# Shaping a nanobody against a DUF1810 protein

The target is a bacterial DUF1810 domain-containing protein, or possibly one domain of it.

Target sequence: MTDLHDLQRFVLAQDPVYTQVCAELAAGAKTSHWMWFVFPQFKALGRSATAQHYGIASRVEAQAYWQHPVLGPRLKECSELVVAVEGRTALQIFRSPDDLKFRSCMTLFAQVAPQEPVFNRALAKYFDGEGDARTLDLLE

Starting nanobody: QLQLVESGGGLVQAGGSMRLSCAASGSLSNYIVGWHRQAPGKQRELVAAIKKDAAAYDDSVKGRFTISRDNTKNTVYLQMNSLKVEDTAVYYCARIDIRLGGKKYWGQGTQVTVSS

Co-folded model of the target and the binder:
């Protein structure tokens, strides 16, 4: 299958740091710079060159990301680790504005992967069940 | 059934050091292992986590505590330096199973008491 969305950009970014990402999320404290490519959001929501590079362009790209044999399982794993954190808010785990990027990511993948409960569990736990309105508008 | 046994706790004076061990009845090599603590009247909180060679720490212990592992002994360690009275707690290790939704398998705990 040809990589029509260049999803390889995420794999290449994640591979050297994925073990550290898991350790930080398990500790409930993000301390290094990986948000853009571990919890991606719609491209339209970001302004920096890095946010644009790792931005998801469409629902179709998000669906391909979720179905990807490496990226989908990693997104599920990282989301489960965040849900498993005890006694912290999303702001305490991610800091500003990465907490809002997490909300956007959970909103996007809750819509494209409705049979996977972890994304809605994250929204329920950290955001009172409220998704990111801008992400929902872009999905229409 | 996986069993986790913490040891190495006890009484120590402020400024002192202590090393905790978490021995497992099964392999830890492909899992996340965390050290947690619970002070009297407080919720259990994560202190440090390790996956393979990558470690992460709560801000309250960063620079003072070091988590490490010895896969040949199925053991994870917590080296605690520059101990403070507020570090007094029961310390628990946990294996975190990502594939089971982040389910934690807990040890029985070891008491650490830091006196002034």
């Amino acid at each position: 299958m040809t990589d029509l969305h260049d999803l390889q950009r995420f794999v290449l970014a994640q591979d050297p740091v994925y073990t550290q990402v898991c350790a930080e999320l398990a500790a409930g404290a993000k301390t290094s710079h990986w948000m853009w490519f571990v919890f991606p959001q719609f491209k339209a929501l970001g302004r920096s060159a890095t946010a644009q590079h790792y931005g998801i362009a469409s629902r179709v790209e998000a669906q391909a990301y979720w179905q990807h044999p490496v990226l989908g399982p990693r997104l599920k794993e990282c989301s489960e680790l965040v849900v498993a954190v005890e006694g912290r808010t999303a702001l305490q785990i991610f800091r500003s504005p990465d907490d809002l990027k997490f909300r956007s990511c959970m909103t996007l993948f809750a819509q494209v992967a409705p049979q996977e409960p972890v994304f809605n569990r994250a929204l329920a736990k950290y955001f009172d069940g409220e998704g990111d309105a801008r992400t929902l508008d872009l999905l229409e | 059934q996986l069993q986790l046994v913490e040891s190495g706790g006890g009484l120590v004076q402020a400024g002192g050091s202590m090393r905790l061990s978490c021995a497992a009845s099964g392999s830890l090599s492909n899992y996340i292992v965390g050290w947690h603590r619970q002070a009297p009247g407080k919720q259990r909180e994560l202190v440090a986590a390790i996956k393979k060679d990558a470690a992460a720490y709560d801000d309250s212990v960063k620079g003072r505590f070091t988590i490490s592992r010895d896969n040949t002994k199925n053991t994870v360690y917590l080296q605690m330096n520059s101990l403070k009275v507020e570090d007094t707690a029961v310390y628990y290790c946990a294996r975190i199973d990502i594939r089971l939704g982040g389910k934690k398998y807990w040890g029985q705990g070891t008491q650490v008491t830091v006196s002034s």

Numbering runs sequentially along each chain and follows no antibody scheme. The site spans two helical stretches of the target, T19 to A27 and E77 to A84, plus nearby loops. It offers a nonpolar patch (C22, A23, A26, A27, L81) alongside acidic residues and two arginines, R88 and R95.

All structures and binding changes here come from computation, with nothing measured at the bench. Each trial applies swaps to the parent, the best nanobody so far.

## Trial 1: Y57N/G101L

The Y57N/G101L mutant looks like a large step backward in predicted binding. In the parent, CDR2's Y57 brushes target A27 and A29, and CDR3's G101 grazes target E80. The variant has no reliable placement, so contacts cannot explain the loss or assign it to either swap. The starting design stays.

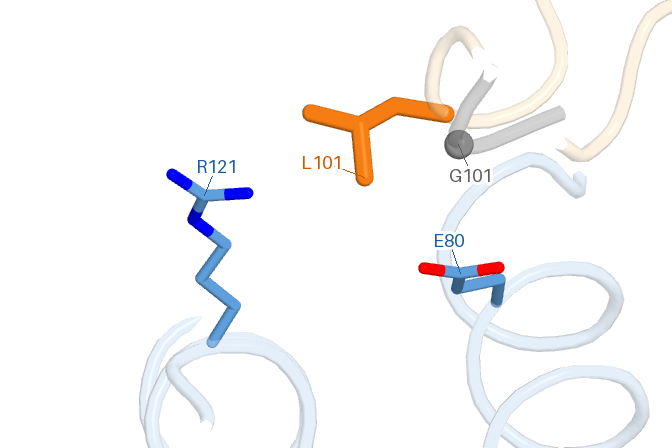
G101L is shown near target E80 and R121, with the old residue gray, the new one orange and target residues blue. Dashes in these pictures mark polar contacts in a single prediction; some don't hold up in repeat predictions, and the text doesn't count them.

## Trial 2: K51Y/A56G

Calculations indicate that K51Y/A56G favors complex formation. In CDR2, Y51 rests against target T19 and C22 as lysine did, and its broad ring may cover them better. Removing the methyl at 56 loosens contact with target A23 and E24, while binder K104 loses its salt bridge to target E86. Neither swap can be credited alone, and both enter the parent.

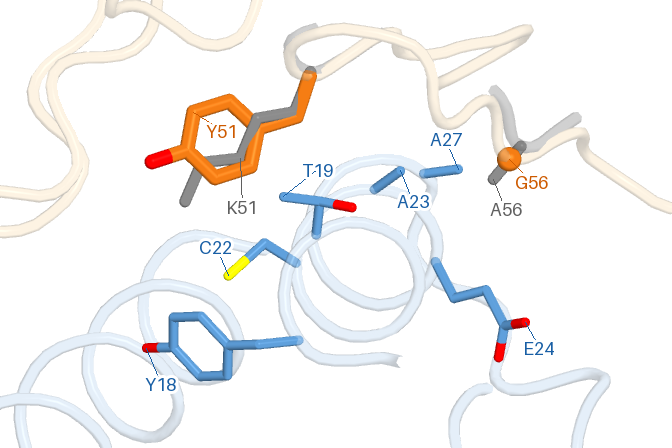
K51Y/A56G is shown with target T19, C22, A23 and E24.

## Trial 3: D58Q/G101H

The modelled interaction of D58Q/G101H keeps about the parent's strength. In CDR2, neutral Q58 still touches target R88 but gives up aspartate's salt bridge, while H101 adds a hydrogen bond to target E80. Loss and gain may cancel. The parent stays.

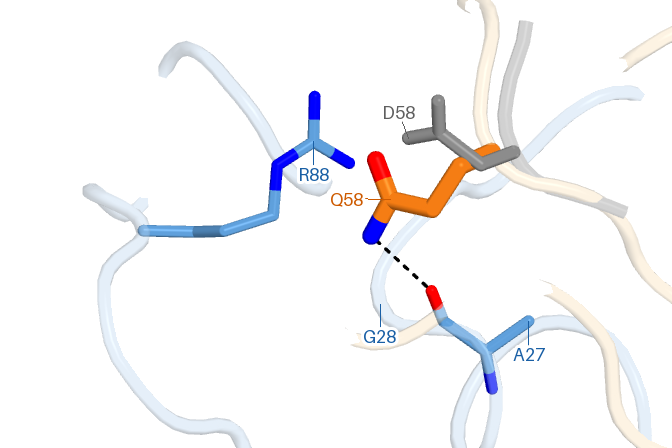
D58Q is shown with target A27, G28 and R88.

## Trial 4: I32W/G101T

When I32W/G101T is applied, binding is expected to weaken sharply. CDR1's I32 nestles against target A26 and L81, bridging both helical stretches. The variant has no dependable pose. Tryptophan may be too bulky here, though threonine's part is unresolved. Neither swap is kept.

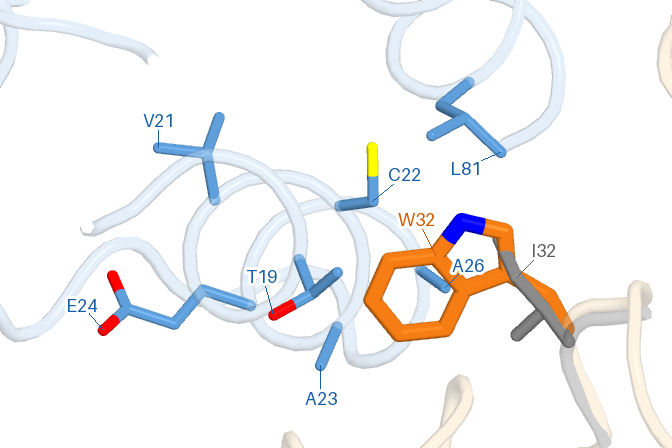
I32W is laid onto the parent's pose near target C22, A26 and L81.

## Trial 5: D58Q/G101K

With D58Q/G101K in place, the binder appears to match the parent's predicted affinity. Q58 now hydrogen-bonds to target R88, perhaps partly replacing the salt bridge. K101 leans on target E80 without forming the ion pair their charges might suggest. The parent is unchanged.

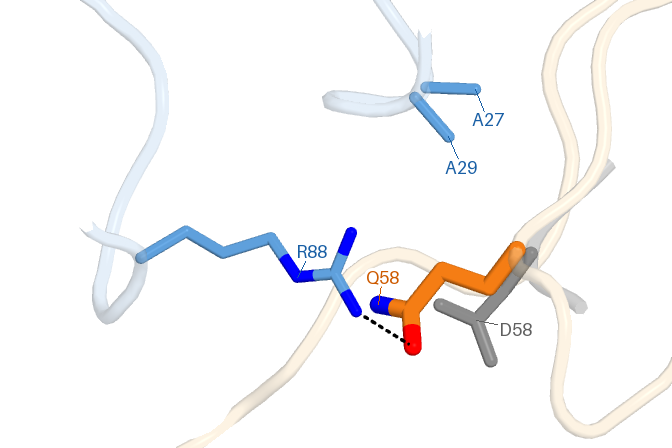
D58Q is shown with target A27, A29 and R88.

## Trial 6: Y51F/R99N

The Y51F/R99N mutant looks like a step backward in the predictions. F51 still lies against target T19 and C22, and N99 in CDR3 skims target E77 as arginine did. A hydroxyl and a positive charge are gone, but the contacts do not explain the decline. Both swaps are dropped.

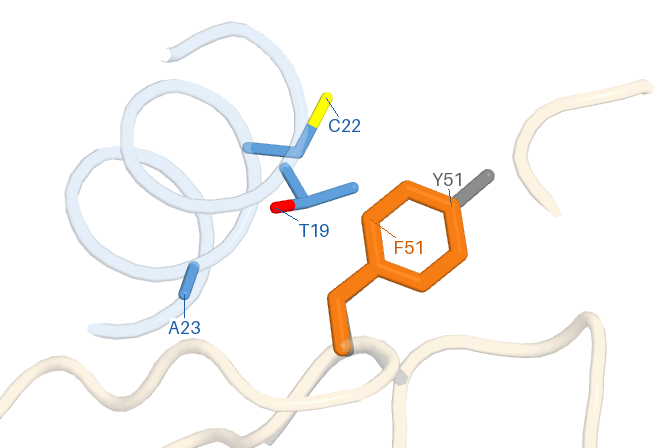
Y51F is shown with target T19, C22 and A23.

## Trial 7: A54G/G101S

Calculations indicate that A54G/G101S is roughly neutral toward complex formation. Without its methyl, CDR2 position 54 only grazes target T19 and Q20. New hydrogen bonds, from binder D53 to target T19 and binder S101 to target E80, may compensate. The parent stays.

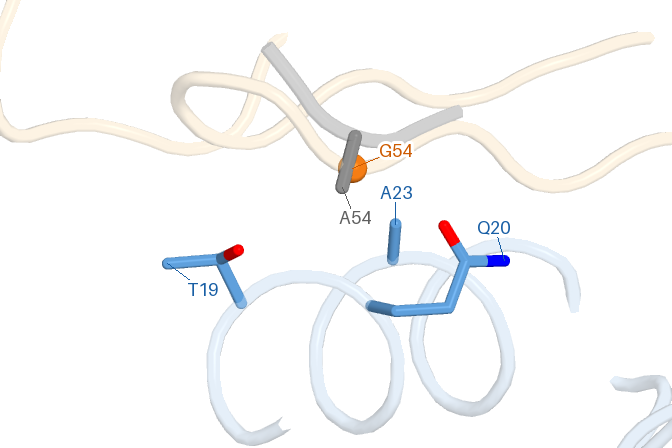
A54G is shown with target T19, Q20 and A23.

## Trial 8: L100E/K104L

The modelled interaction of L100E/K104L loses strength against the parent. In CDR3, K104 donates a hydrogen bond to the backbone of target A84, whereas leucine makes no lasting contact. Position 100 has no steady partner either way, though added negative charge may be unwelcome near an acidic helix. Neither swap is kept.

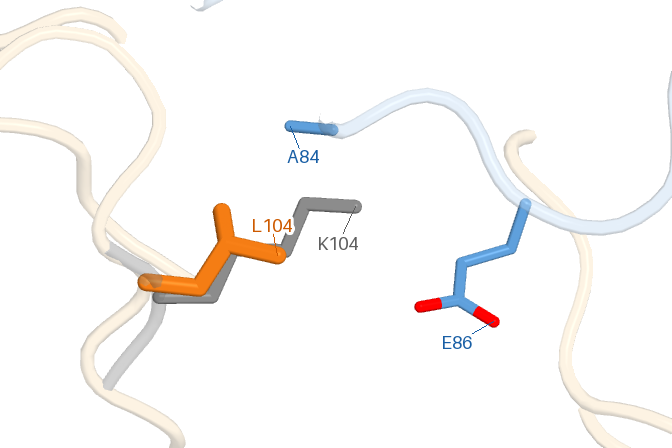
K104L is shown with target A84 and E86.

## Trial 9: I98L/R99K

When I98L/R99K is applied, binding is expected to strengthen. The parent's I98, in CDR3, touches target C22 and E77, while L98 meets E77 and L81. Branching farther from the backbone may fit this surface better. K99 retains the positive charge and faint contact with target E77. The pair shares the credit and joins the parent.

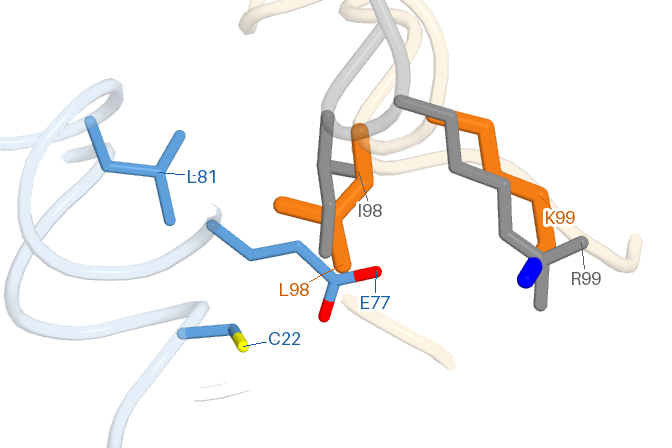
I98L/R99K is shown with target C22, E77 and L81.

## Trial 10: K52Y/G102A

With K52Y/G102A in place, the binder is predicted to outbind the parent. Y52 in CDR2 keeps lysine's contact with target T19. In CDR3, A102 settles against target E80 and L81, where glycine had no steady partner, and K104 regains its hydrogen bond to target A84, absent from this parent. The methyl plausibly fills a gap, but its effect is not isolated. Both swaps carry forward.

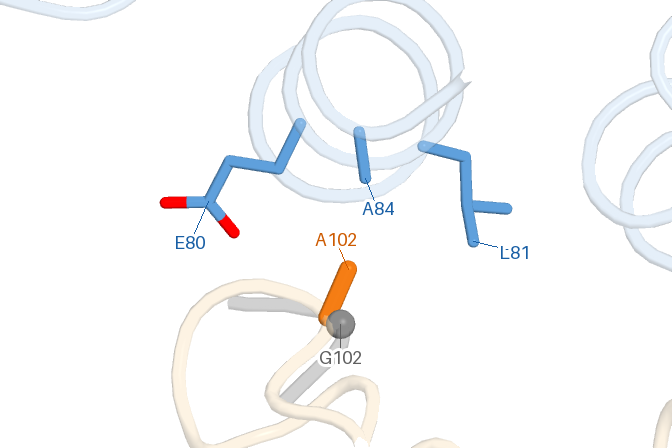
G102A is shown with target E80, L81 and A84.

## Trial 11: A49L/G101S

The A49L/G101S mutant looks like a major setback for computed binding. CDR2's A49 sits against target A26 and A27. Leucine also reaches A23, and S101 hydrogen-bonds to target E80. However, binder A54 leaves target T19, binder A55 loses its backbone hydrogen bond to target Q20, and binder D58 loses its salt bridge. Since G101S was tolerated in trial 7, leucine probably wedges CDR2 away. The parent stays.

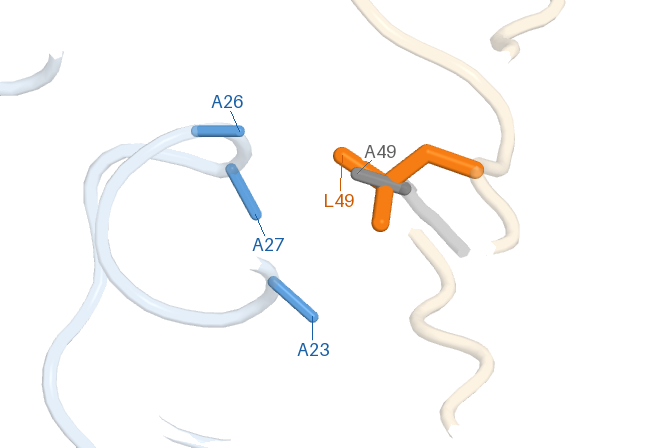
A49L is shown with target A23, A26 and A27.

## Trial 12: A49V/L98F

Calculations indicate that A49V/L98F strongly disfavors complex formation. Both larger side chains add contacts, V49 with target A23 and F98 with target C22. Yet the parent's salt bridge from K99 to target E77 disappears, as does K104's hydrogen bond. Extra bulk seems to displace polar contacts nearby. Both swaps are dropped.

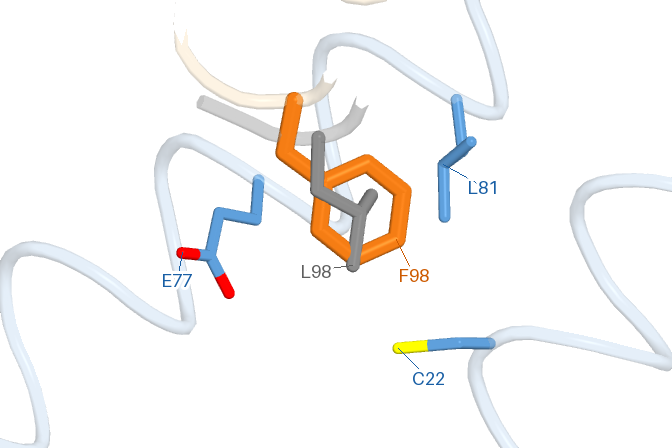
L98F is shown with target C22, E77 and L81.

## Trial 13: G56F/Y57W

The modelled interaction of G56F/Y57W is weaker than the parent's. F56 spreads over target A23, E24, A27 and A29, while W57 finds no stable partner. Binder A49 loses target A26 and A27, and framework D59 loses its salt bridge to target R95. The rings may prop the surfaces apart. The parent is retained.

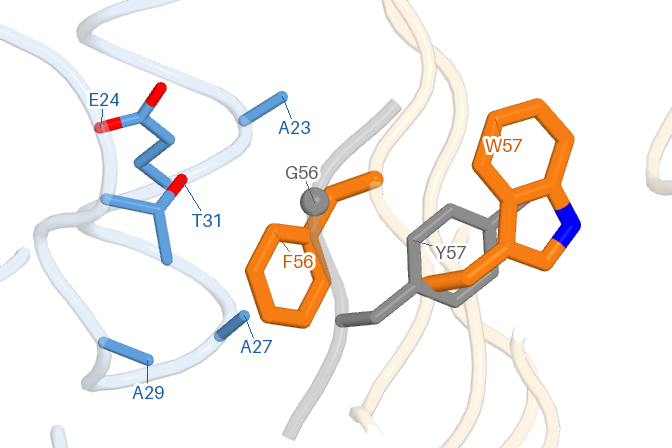
G56F/Y57W is shown with target A23, E24, A27 and A29.

## Trial 14: N30G/A54G

When N30G/A54G is applied, predicted binding persists essentially unchanged. CDR1 position 30 makes no lasting contact before or after. As in trial 7, G54 loosens its hold on target T19 and Q20 while binder D53 gains a hydrogen bond to T19, suggesting an even trade. Neither swap is kept.

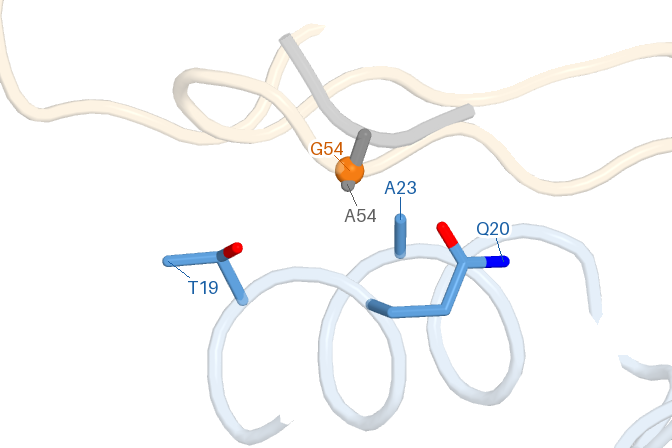
A54G is shown beside target T19, Q20 and A23.

## Trial 15: D58E/K104F

With D58E/K104F in place, the binder is predicted to underperform the parent. E58 keeps the charge but loses the salt bridge to target R88, so length may matter. F104 touches target A84 without lysine's hydrogen bond, and binder A102 slips off target L81. Either swap could be responsible, and the parent stays.

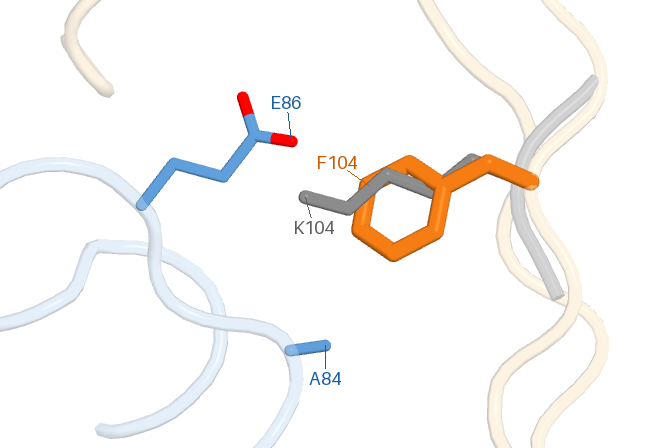
K104F is shown with target A84 and E86.

## Trial 16: I32E/A49V

The I32E/A49V mutant looks like a large step backward in predicted binding. No trustworthy pose emerges. Judging from the parent, glutamate would bury a charge against target A26 and L81, while valine could crowd target A26 and A27. Both swaps are dropped.

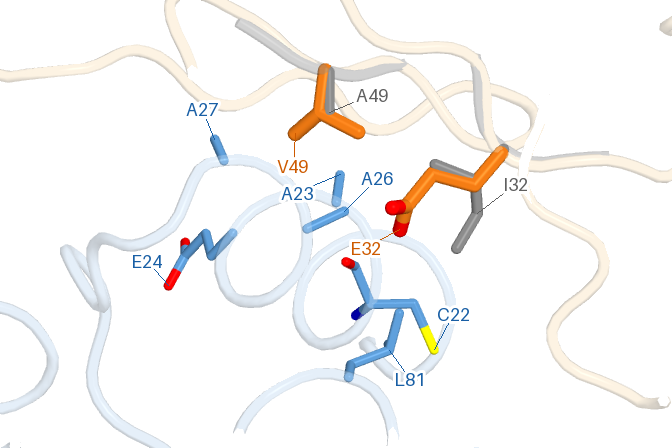
I32E/A49V is laid onto the parent's pose near target A23, A26, A27 and L81.

## What this target wants

The best design comes from trial 10 and carries K51Y/K52Y/A56G/I98L/R99K/G102A. Its predicted binding is far better than the starting nanobody's, and its interface is modelled with confidence.

Final nanobody: QLQLVESGGGLVQAGGSMRLSCAASGSLSNYIVGWHRQAPGKQRELVAAIYYDAAGYDDSVKGRFTISRDNTKNTVYLQMNSLKVEDTAVYYCARIDLKLGAKKYWGQGTQVTVSS

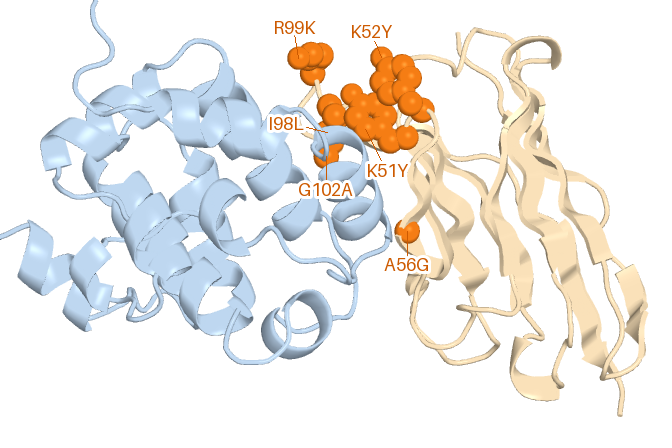
The final complex shows the target in pale blue, the binder in pale orange and the changed side chains as orange spheres.

The predictions favor modest nonpolar side chains over the target's alanine-rich patch and L81: binder I32, L46, A49, L98 and A102. They favor tyrosines at binder 51 and 52 against target T19, with a small residue at 56. Because swaps came in pairs, these individual preferences remain inferences.

Around that core, the favored design pairs binder D58, D59 and K99 with target R88, R95 and E77, respectively. Hydrogen bonds join binder A55's backbone to target Q20, and binder K104 to target A84's backbone. Glycine at binder 54, glutamine at 58, and histidine, lysine or serine at 101 appear tolerable in some pairings.

The predictions argue against added bulk at binder 32, 49 and 56, charge at 32, and hydrophobic replacements for K104, and both variants replacing Y57 also fare worse. Above all, they favor a close fit that preserves the surrounding polar contacts over larger side chains that merely touch more of the target.